Substitutions in a nanobody against 4a-hydroxytetrahydrobiopterin dehydratase

Target, 4a-hydroxytetrahydrobiopterin dehydratase from Cytophagia: MMWETKENKLYKKFKFADFTQAIKFINQIAELANLVNHHPSILNNYNVVEIWLCTHDDNNQITAKDHELANMINEIK

Starting nanobody, numbered sequentially along the chain: QVQLVESGGGLVQAGGSLRLACIASGRTDSIELYAWFRQAPGKEREFVAAIFWSSGNAYYGESVKGRFTISRDNAKNTVYLQMNRLKPEDTAVYFCAALENVGTDARIAENYTFWGQGTQVTVSS

Predicted structure:
Amino acid sequence: MMWETKENKLYKKFKFADFTQAIKFINQIAELANLVNHHPSILNNYNVVEIWLCTHDDNNQITAKDHELANMINEIK
Amino acid sequence: QVQLVESGGGLVQAGGSLRLACIASGRTDSIELYAWFRQAPGKEREFVAAIFWSSGNAYYGESVKGRFTISRDNAKNTVYLQMNRLKPEDTAVYFCAALENVGTDARIAENYTFWGQGTQVTVSS
Repeated sequence: MMWETKENKLYKKFKFADFTQAIKFINQIAELANLVNHHPSILNNYNVVEIWLCTHDDNNQITAKDHELANMINEIK
Repeated sequence: QVQLVESGGGLVQAGGSLRLACIASGRTDSIELYAWFRQAPGKEREFVAAIFWSSGNAYYGESVKGRFTISRDNAKNTVYLQMNRLKPEDTAVYFCAALENVGTDARIAENYTFWGQGTQVTVSS
């Protein structure tokens, strides 16, 4: 599933084998977000992680920062 | 009050390898992230790689991904940059840098407070 546009945000849903793998993924996202100083909205239910990206400083629009972070998240294994 | 000292630079032929070291001393317990930057003549400092100290997870600039490896030795307070398959384009002064808190874009050199003196890497064709 590729990133899609939902309500003026980039959105993607990820599913894992269990909760431990979902949390491991979230922790890797946290490091990436801190590295580039751009942070997503994250929702986790057991083995499912949902991500929303937008840029608050620019009227909650999708910007190049959002696309960059989305690409980096895609490279997490 | 963090001091960073680089070593391991030198002259190497294209295709060769070098390993840089950065020894950290002083009040290092608050450092969250170490990074390598490089600066070629007439250019701005370019992000090379970063490592989060506690996790050991590494992040790379596109131009070095797959060729360079950043790593750490907790016991020696040392960060390494293993540089393989070196190209003439890799010629630069390489700087070690450190951040206490990652609250800014860590790929931007201007956001770093602590810097080493730099070590020259020269790759001949």

All structures and binding effects described here come from computation, and it would take experiments to confirm them.

1. In p.Phe52Leu + p.Tyr59Trp + p.Thr104Ile, the binder's Phe52 and Tyr59 in CDR2 start out against target Glu31 and Leu35. The tyrosine also meets target Leu32 and hydrogen-bonds to Glu31, while Thr104 in CDR3 only grazes the surface. Would you expect these substitutions to destabilise the complex?

Prediction: Yes, it is likely to be greatly destabilised. No reliable binding position emerges. The two original rings may fit the target helix better than a smaller leucine and a bulkier tryptophan, but their effects cannot be separated here.

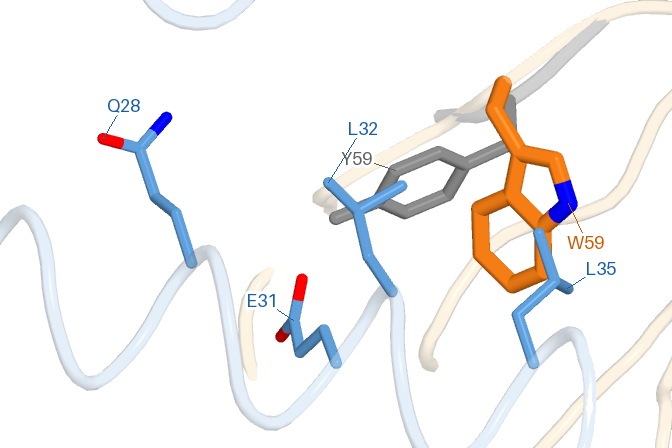
Binder p.Tyr59Trp overlaid on the earlier pose beside target Gln28, Glu31, Leu32 and Leu35, with the old side chain gray, the new one orange and target residues blue. Each close-up shows one of several predicted models, with close polar atoms joined by dashes; the text goes by what most predictions agree on, which may be fewer bonds.

2. Binder Asn57 in CDR2 touches and hydrogen-bonds to target Glu31, and its neighbour Ala58 has no lasting contact. Arg107 in CDR3 rests on target Val36 and forms a salt bridge with Glu68. Rank p.Asn57Ser + p.Ala58Thr + p.Arg107Pro against the baseline, the best design so far: which binds more strongly?

Prediction: The baseline, by a wide margin. The variant cannot be placed with confidence. Serine has less reach than asparagine and proline has no charge, so the links to both target glutamates may suffer.

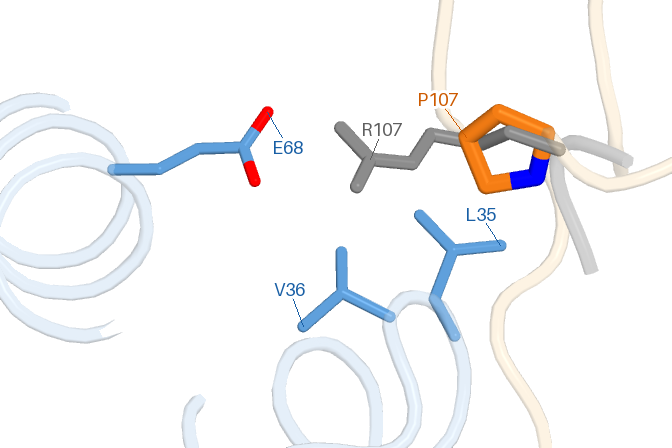
Binder p.Arg107Pro overlaid on the earlier pose, with target Leu35, Val36 and Glu68.

3. Binder Ser55 in CDR2 hydrogen-bonds to target Glu31. Asp105 and Arg107 in CDR3 lie against target Val36, and the arginine pairs with Glu68. I need a binder at least as good as the baseline. Does p.Ser55Gly + p.Asp105Asn + p.Arg107Pro clear that bar?

Prediction: Yes, it roughly matches the baseline, though it is not carried forward. The nanobody docks differently, with none of the new residues in steady contact. The tie therefore says little about whether the original arrangement can spare these side chains.

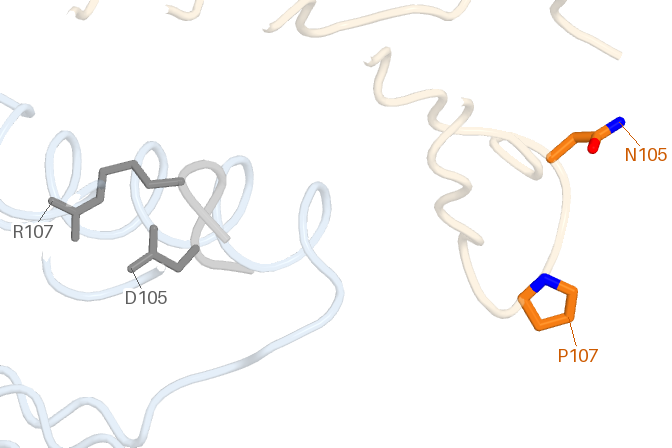
Binder p.Arg107Pro + p.Asp105Asn, with the old binder overlaid on the new pose and no target residue near enough to draw.

4. Binder Ser55 and Tyr59 both hydrogen-bond to target Glu31, with the ring lying along that helix, and the backbone of Gly103 in CDR3 bonds to Asn37 in a target loop. Would you expect p.Ser55Lys + p.Tyr59Phe + p.Gly103Ser to destabilise the complex?

Prediction: Yes, probably severely. No convincing docked arrangement is found. Removing two hydroxyl groups that serve Glu31 could be responsible, as could adding a side chain where glycine approaches the target.

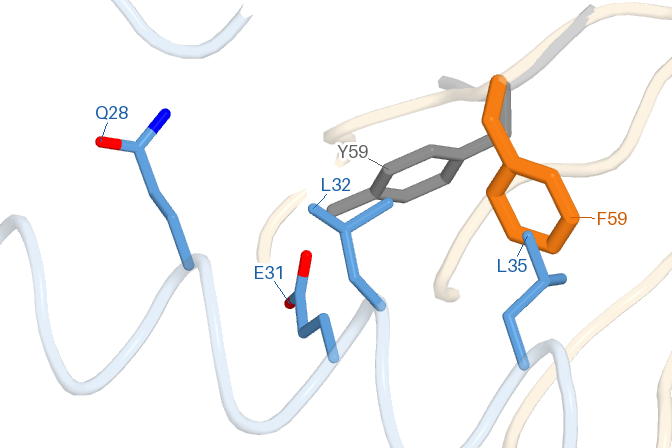
Binder p.Tyr59Phe overlaid on the earlier pose, with target Gln28, Glu31, Leu32 and Leu35.

5. The substitution p.Arg107Val changes only the binder arginine that touches target Val36 and pairs with Glu68. Which binds more strongly, this variant or the baseline?

Prediction: The baseline appears stronger. The variant's placement is uncertain. Valine offers a nonpolar surface but is short and uncharged, which suggests that arginine's reach and salt bridge matter in this binding arrangement.

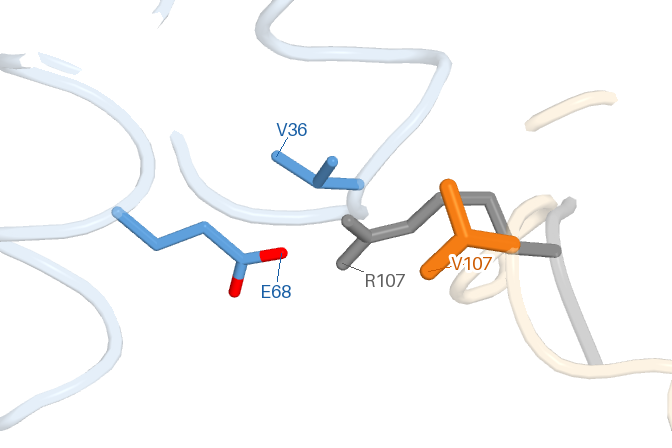
Binder p.Arg107Val, with target Val36 and Glu68.

6. Binder Asp105 sits against target Val36, whereas Ser54 in CDR2 and Thr113 in CDR3 make no persistent contact. Is p.Ser54Arg + p.Asp105Glu + p.Thr113Arg at least as good as the baseline?

Prediction: Yes, it surpasses it and becomes the new baseline. Binder Glu105 still meets Val36, and neither arginine steadily touches the target, so these contacts do not explain the gain. Added positive charge might suit a target site bearing several glutamates, but this step singles out no substitution.

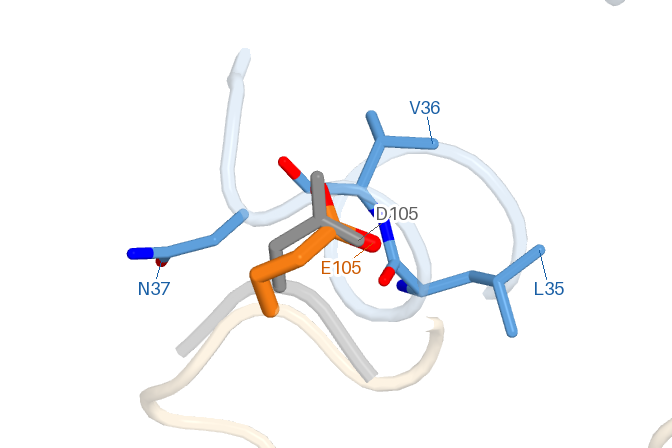
Binder p.Asp105Glu, with target Leu35, Val36 and Asn37.

7. Binder Asn57 and Tyr59 hydrogen-bond to target Glu31, and the tyrosine also covers Leu32 and Leu35. Binder Gly103 now only brushes target Asn37. Would you expect p.Asn57Lys + p.Tyr59Lys + p.Gly103Tyr to destabilise the complex?

Prediction: Yes, a large loss of stability is likely. The variant has no well-defined position on the target. Lysines complement a glutamate in charge, but may not reproduce the hydrogen-bond geometry or the ring's broad surface. A tyrosine in place of glycine could also crowd the target loop.

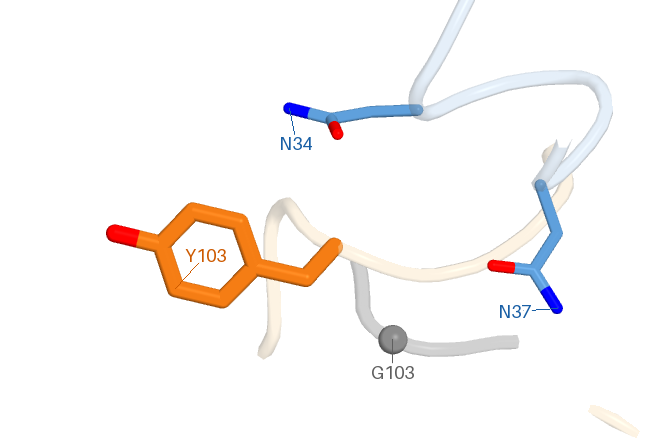
Binder p.Gly103Tyr overlaid on the earlier pose, with target Asn34 and Asn37.

8. The ring of binder Phe52 lies across target Glu31 and Leu35, about one helical turn apart. Rank p.Phe52Lys against the baseline: which binds more strongly?

Prediction: The baseline looks far stronger. No dependable model of the variant complex results. Any attraction between lysine and Glu31 seems a poor exchange for a flat, nonpolar face against Leu35.

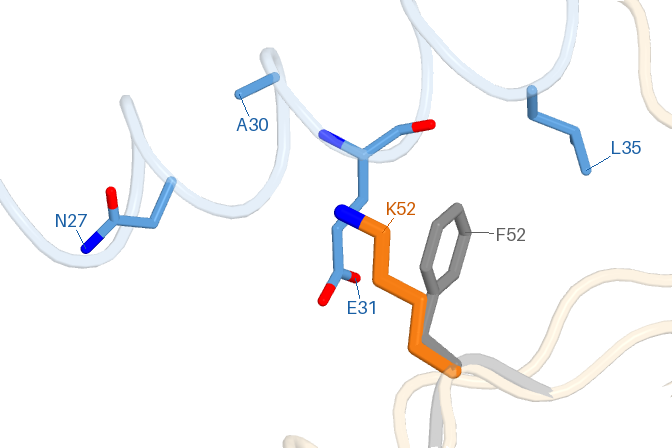
Binder p.Phe52Lys overlaid on the earlier pose, with target Asn27, Ala30, Glu31 and Leu35.

9. With p.Phe52His, a different aromatic ring replaces the binder phenylalanine resting on target Glu31 and Leu35. If the baseline sets the bar, does this variant clear it?

Prediction: No, it falls far short. How it would dock is unclear. Histidine is smaller and more polar than phenylalanine, so the position probably needs size and hydrophobicity beyond simply having a ring.

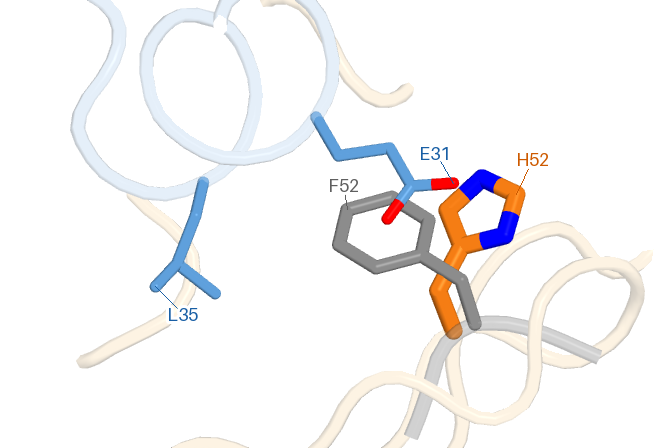
Binder p.Phe52His, with target Glu31 and Leu35.

10. Binder Leu33 in CDR1 makes only glancing contact with target Leu35. Would you expect p.Leu33Tyr to destabilise the complex?

Prediction: Yes, the complex is likely destabilised. The new tyrosine presses on Leu35 and hydrogen-bonds to its backbone. However, binder Tyr59 stops packing against target Glu31, and binder Lys65 in the framework loses its salt bridge to target Glu75. The larger residue may shift the nanobody enough that a local gain costs more elsewhere.

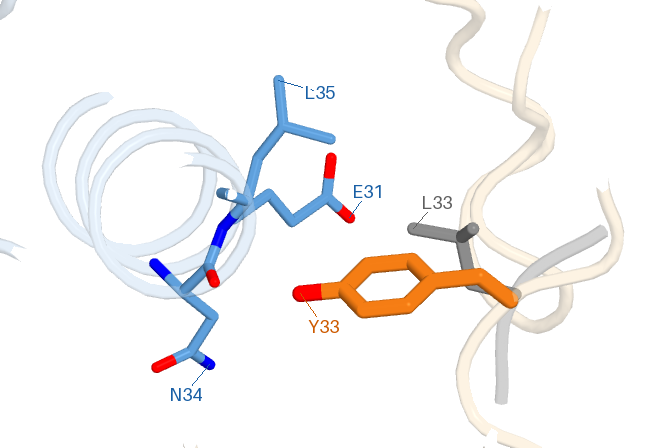
Binder p.Leu33Tyr, with target Glu31, Asn34 and Leu35.

11. Binder Val102 in CDR3 leans on target Asn34, near the end of a helix. Rank p.Val102Trp against the baseline: which binds more strongly?

Prediction: The variant appears stronger and takes over as the baseline. Tryptophan keeps the Asn34 contact, although binder Tyr59 gives up its packing against target Glu31. The broad indole ring may cover the asparagine more fully than valine can.

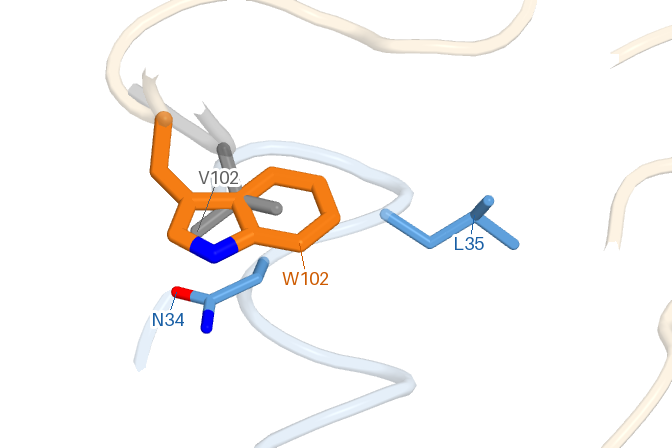
Binder p.Val102Trp, with target Asn34 and Leu35.

12. The substitution p.Glu105Asp returns binder Glu105, which touches target Val36, to the starting residue. I need at least the baseline's performance. Does this variant deliver it?

Prediction: Yes, and it does better, so it is carried forward. Aspartate has the same charge and the same Val36 contact, leaving no obvious explanation, though its shorter chain may fit more neatly. This hints that the gain in step 6 comes from something other than the glutamate.

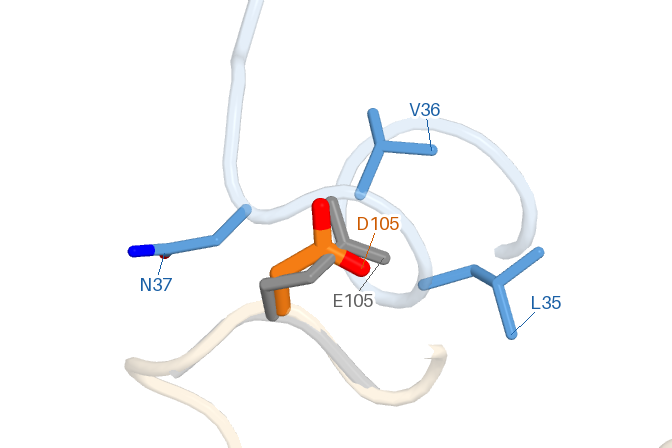
Binder p.Glu105Asp, with target Leu35, Val36 and Asn37.

13. Binder Arg107 now stretches over target Leu35 and Val36 while keeping its salt bridge to Glu68. Would you expect p.Arg107Asn to destabilise the complex?

Prediction: Yes, the complex is likely much less stable. The variant finds no clear seat on the target. Asparagine is polar but, like valine, short and neutral, so it presumably replaces neither arginine's long packing surface nor its charged tip.

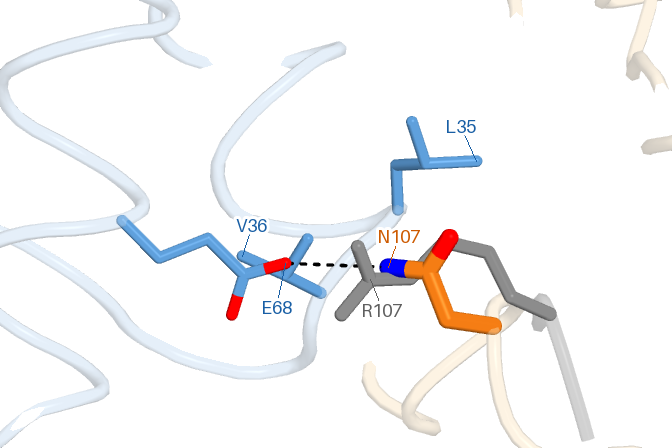
Binder p.Arg107Asn, with target Leu35, Val36 and Glu68.

14. Binder Ala106 in CDR3 nestles against target Leu35, and their backbones share a hydrogen bond. Which binds more strongly, p.Ala106Gly or the baseline?

Prediction: The baseline, by a long way. The backbone bond survives, but the residue's packing against Leu35 disappears, and added contact between binder Asn57 and target Glu31 does not compensate. Alanine's methyl group probably supplies an important hydrophobic contact, and glycine may also loosen the loop.

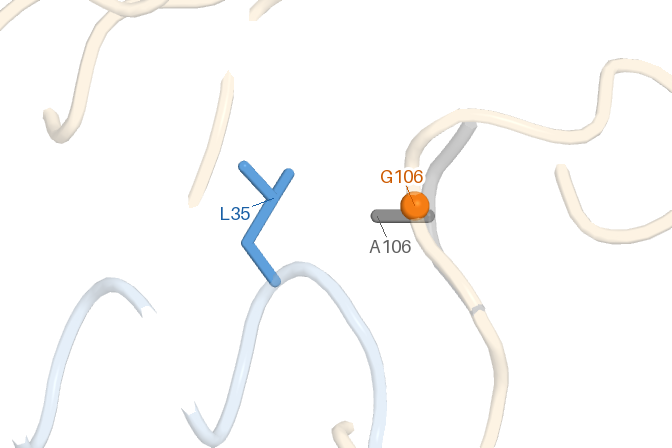
Binder p.Ala106Gly, with target Leu35.

15. Made on its own, p.Phe52Leu puts a branched nonpolar side chain in place of the binder ring spanning target Glu31 and Leu35. Does it meet the standard of the baseline?

Prediction: No, it falls well below it. Leucine still touches Glu31 but no longer covers Leu35. Binder Tyr59 also changes partners, leaving target Met72 for contact with Leu32 and a hydrogen bond to Glu31. Taken with the lysine and histidine variants, this large drop suggests that both phenylalanine's shape and its nonpolar character count.

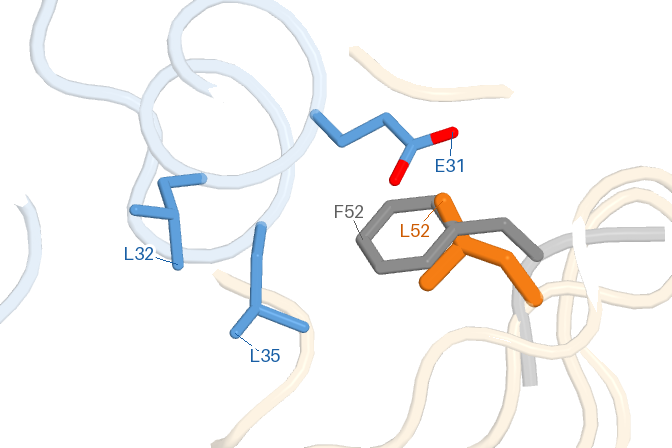
Binder p.Phe52Leu, with target Glu31, Leu32 and Leu35.

16. Binder Asn57 makes a hydrogen bond with target Glu31. Would you expect p.Asn57Lys alone to destabilise the complex?

Prediction: Yes, probably to a large degree. No trustworthy binding geometry is obtained, despite the opposite charges. A compact amide may meet Glu31 at a distance and angle that a long, flexible lysine cannot easily adopt.

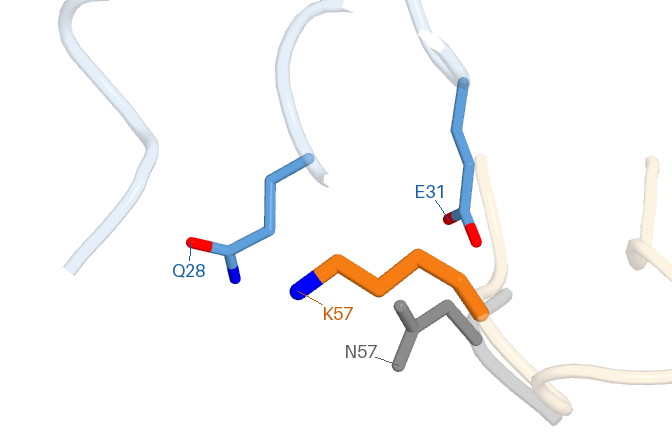
Binder p.Asn57Lys, with target Gln28 and Glu31.

17. Binder Asp105 borders the nonpolar target residue Val36. I need a design no weaker than the baseline. Does p.Asp105Tyr qualify?

Prediction: No, it misses by a wide margin. Its position on the target is unresolved. Since aspartate also outperforms the longer glutamate, space here may be limited, and losing the negative charge could add to the cost.

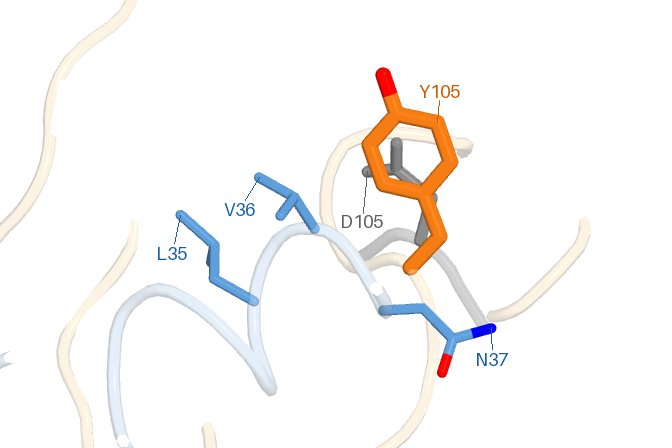
Binder p.Asp105Tyr overlaid on the earlier pose, with target Leu35, Val36 and Asn37.

18. Binder Arg113 has no sustained contact with the target, and p.Arg113Thr restores the starting threonine. Is this variant at least as good as the baseline?

Prediction: Yes, it about matches it, and the baseline keeps its arginine. Threonine makes no steady contact either, so the position seems to matter little. That leaves binder Arg54 as a plausible source of the gain in step 6, although it is never tested alone.

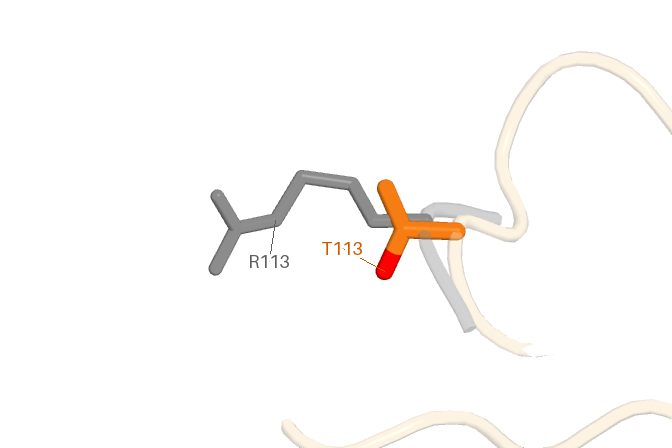
Binder p.Arg113Thr, with no target residue near enough to draw.

The best design overall is the one from step 12, which differs from the start by p.Ser54Arg + p.Val102Trp + p.Thr113Arg. It is predicted to bind far better than the starting nanobody, and its interface is modelled with moderate confidence.

Final nanobody: QVQLVESGGGLVQAGGSLRLACIASGRTDSIELYAWFRQAPGKEREFVAAIFWRSGNAYYGESVKGRFTISRDNAKNTVYLQMNRLKPEDTAVYFCAALENWGTDARIAENYRFWGQGTQVTVSS

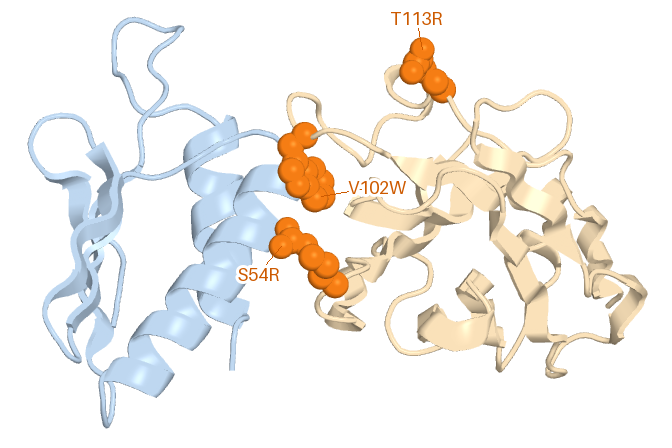
The whole final complex, with the target pale blue, the binder pale orange and the side chains that differ from the start as orange spheres.

What does this target want from a binder? The predictions favor close, nonpolar cover of target Leu35, supplied by the binder's Phe52 ring and Ala106 methyl group, with help from Tyr59, which also reaches target Met72. Around that patch, binder Ser55 and Asn57 offer short, neutral hydrogen-bond donors to target Glu31, while the backbones of binder Gly103 and Ala106 bond to target Asn37 and Leu35 respectively. Long, positive side chains complete the modelled interface: binder Arg107 crosses target Leu35 and Val36 and pairs with Glu68, and binder Lys65 pairs with target Glu75.

The predictions also favor a broad tryptophan at binder position 102, against target Asn34, and a short aspartate at binder position 105, beside target Val36. Binder Arg54 may help without steady contact. On the binder, they argue against lysine at 52 or 57, smaller residues at 52, 106 or 107 in this binding arrangement, and tyrosine at 33 or 105. An added contact or an opposite charge is not by itself expected to improve binding, especially if it disturbs the fit around target Leu35 and Glu31.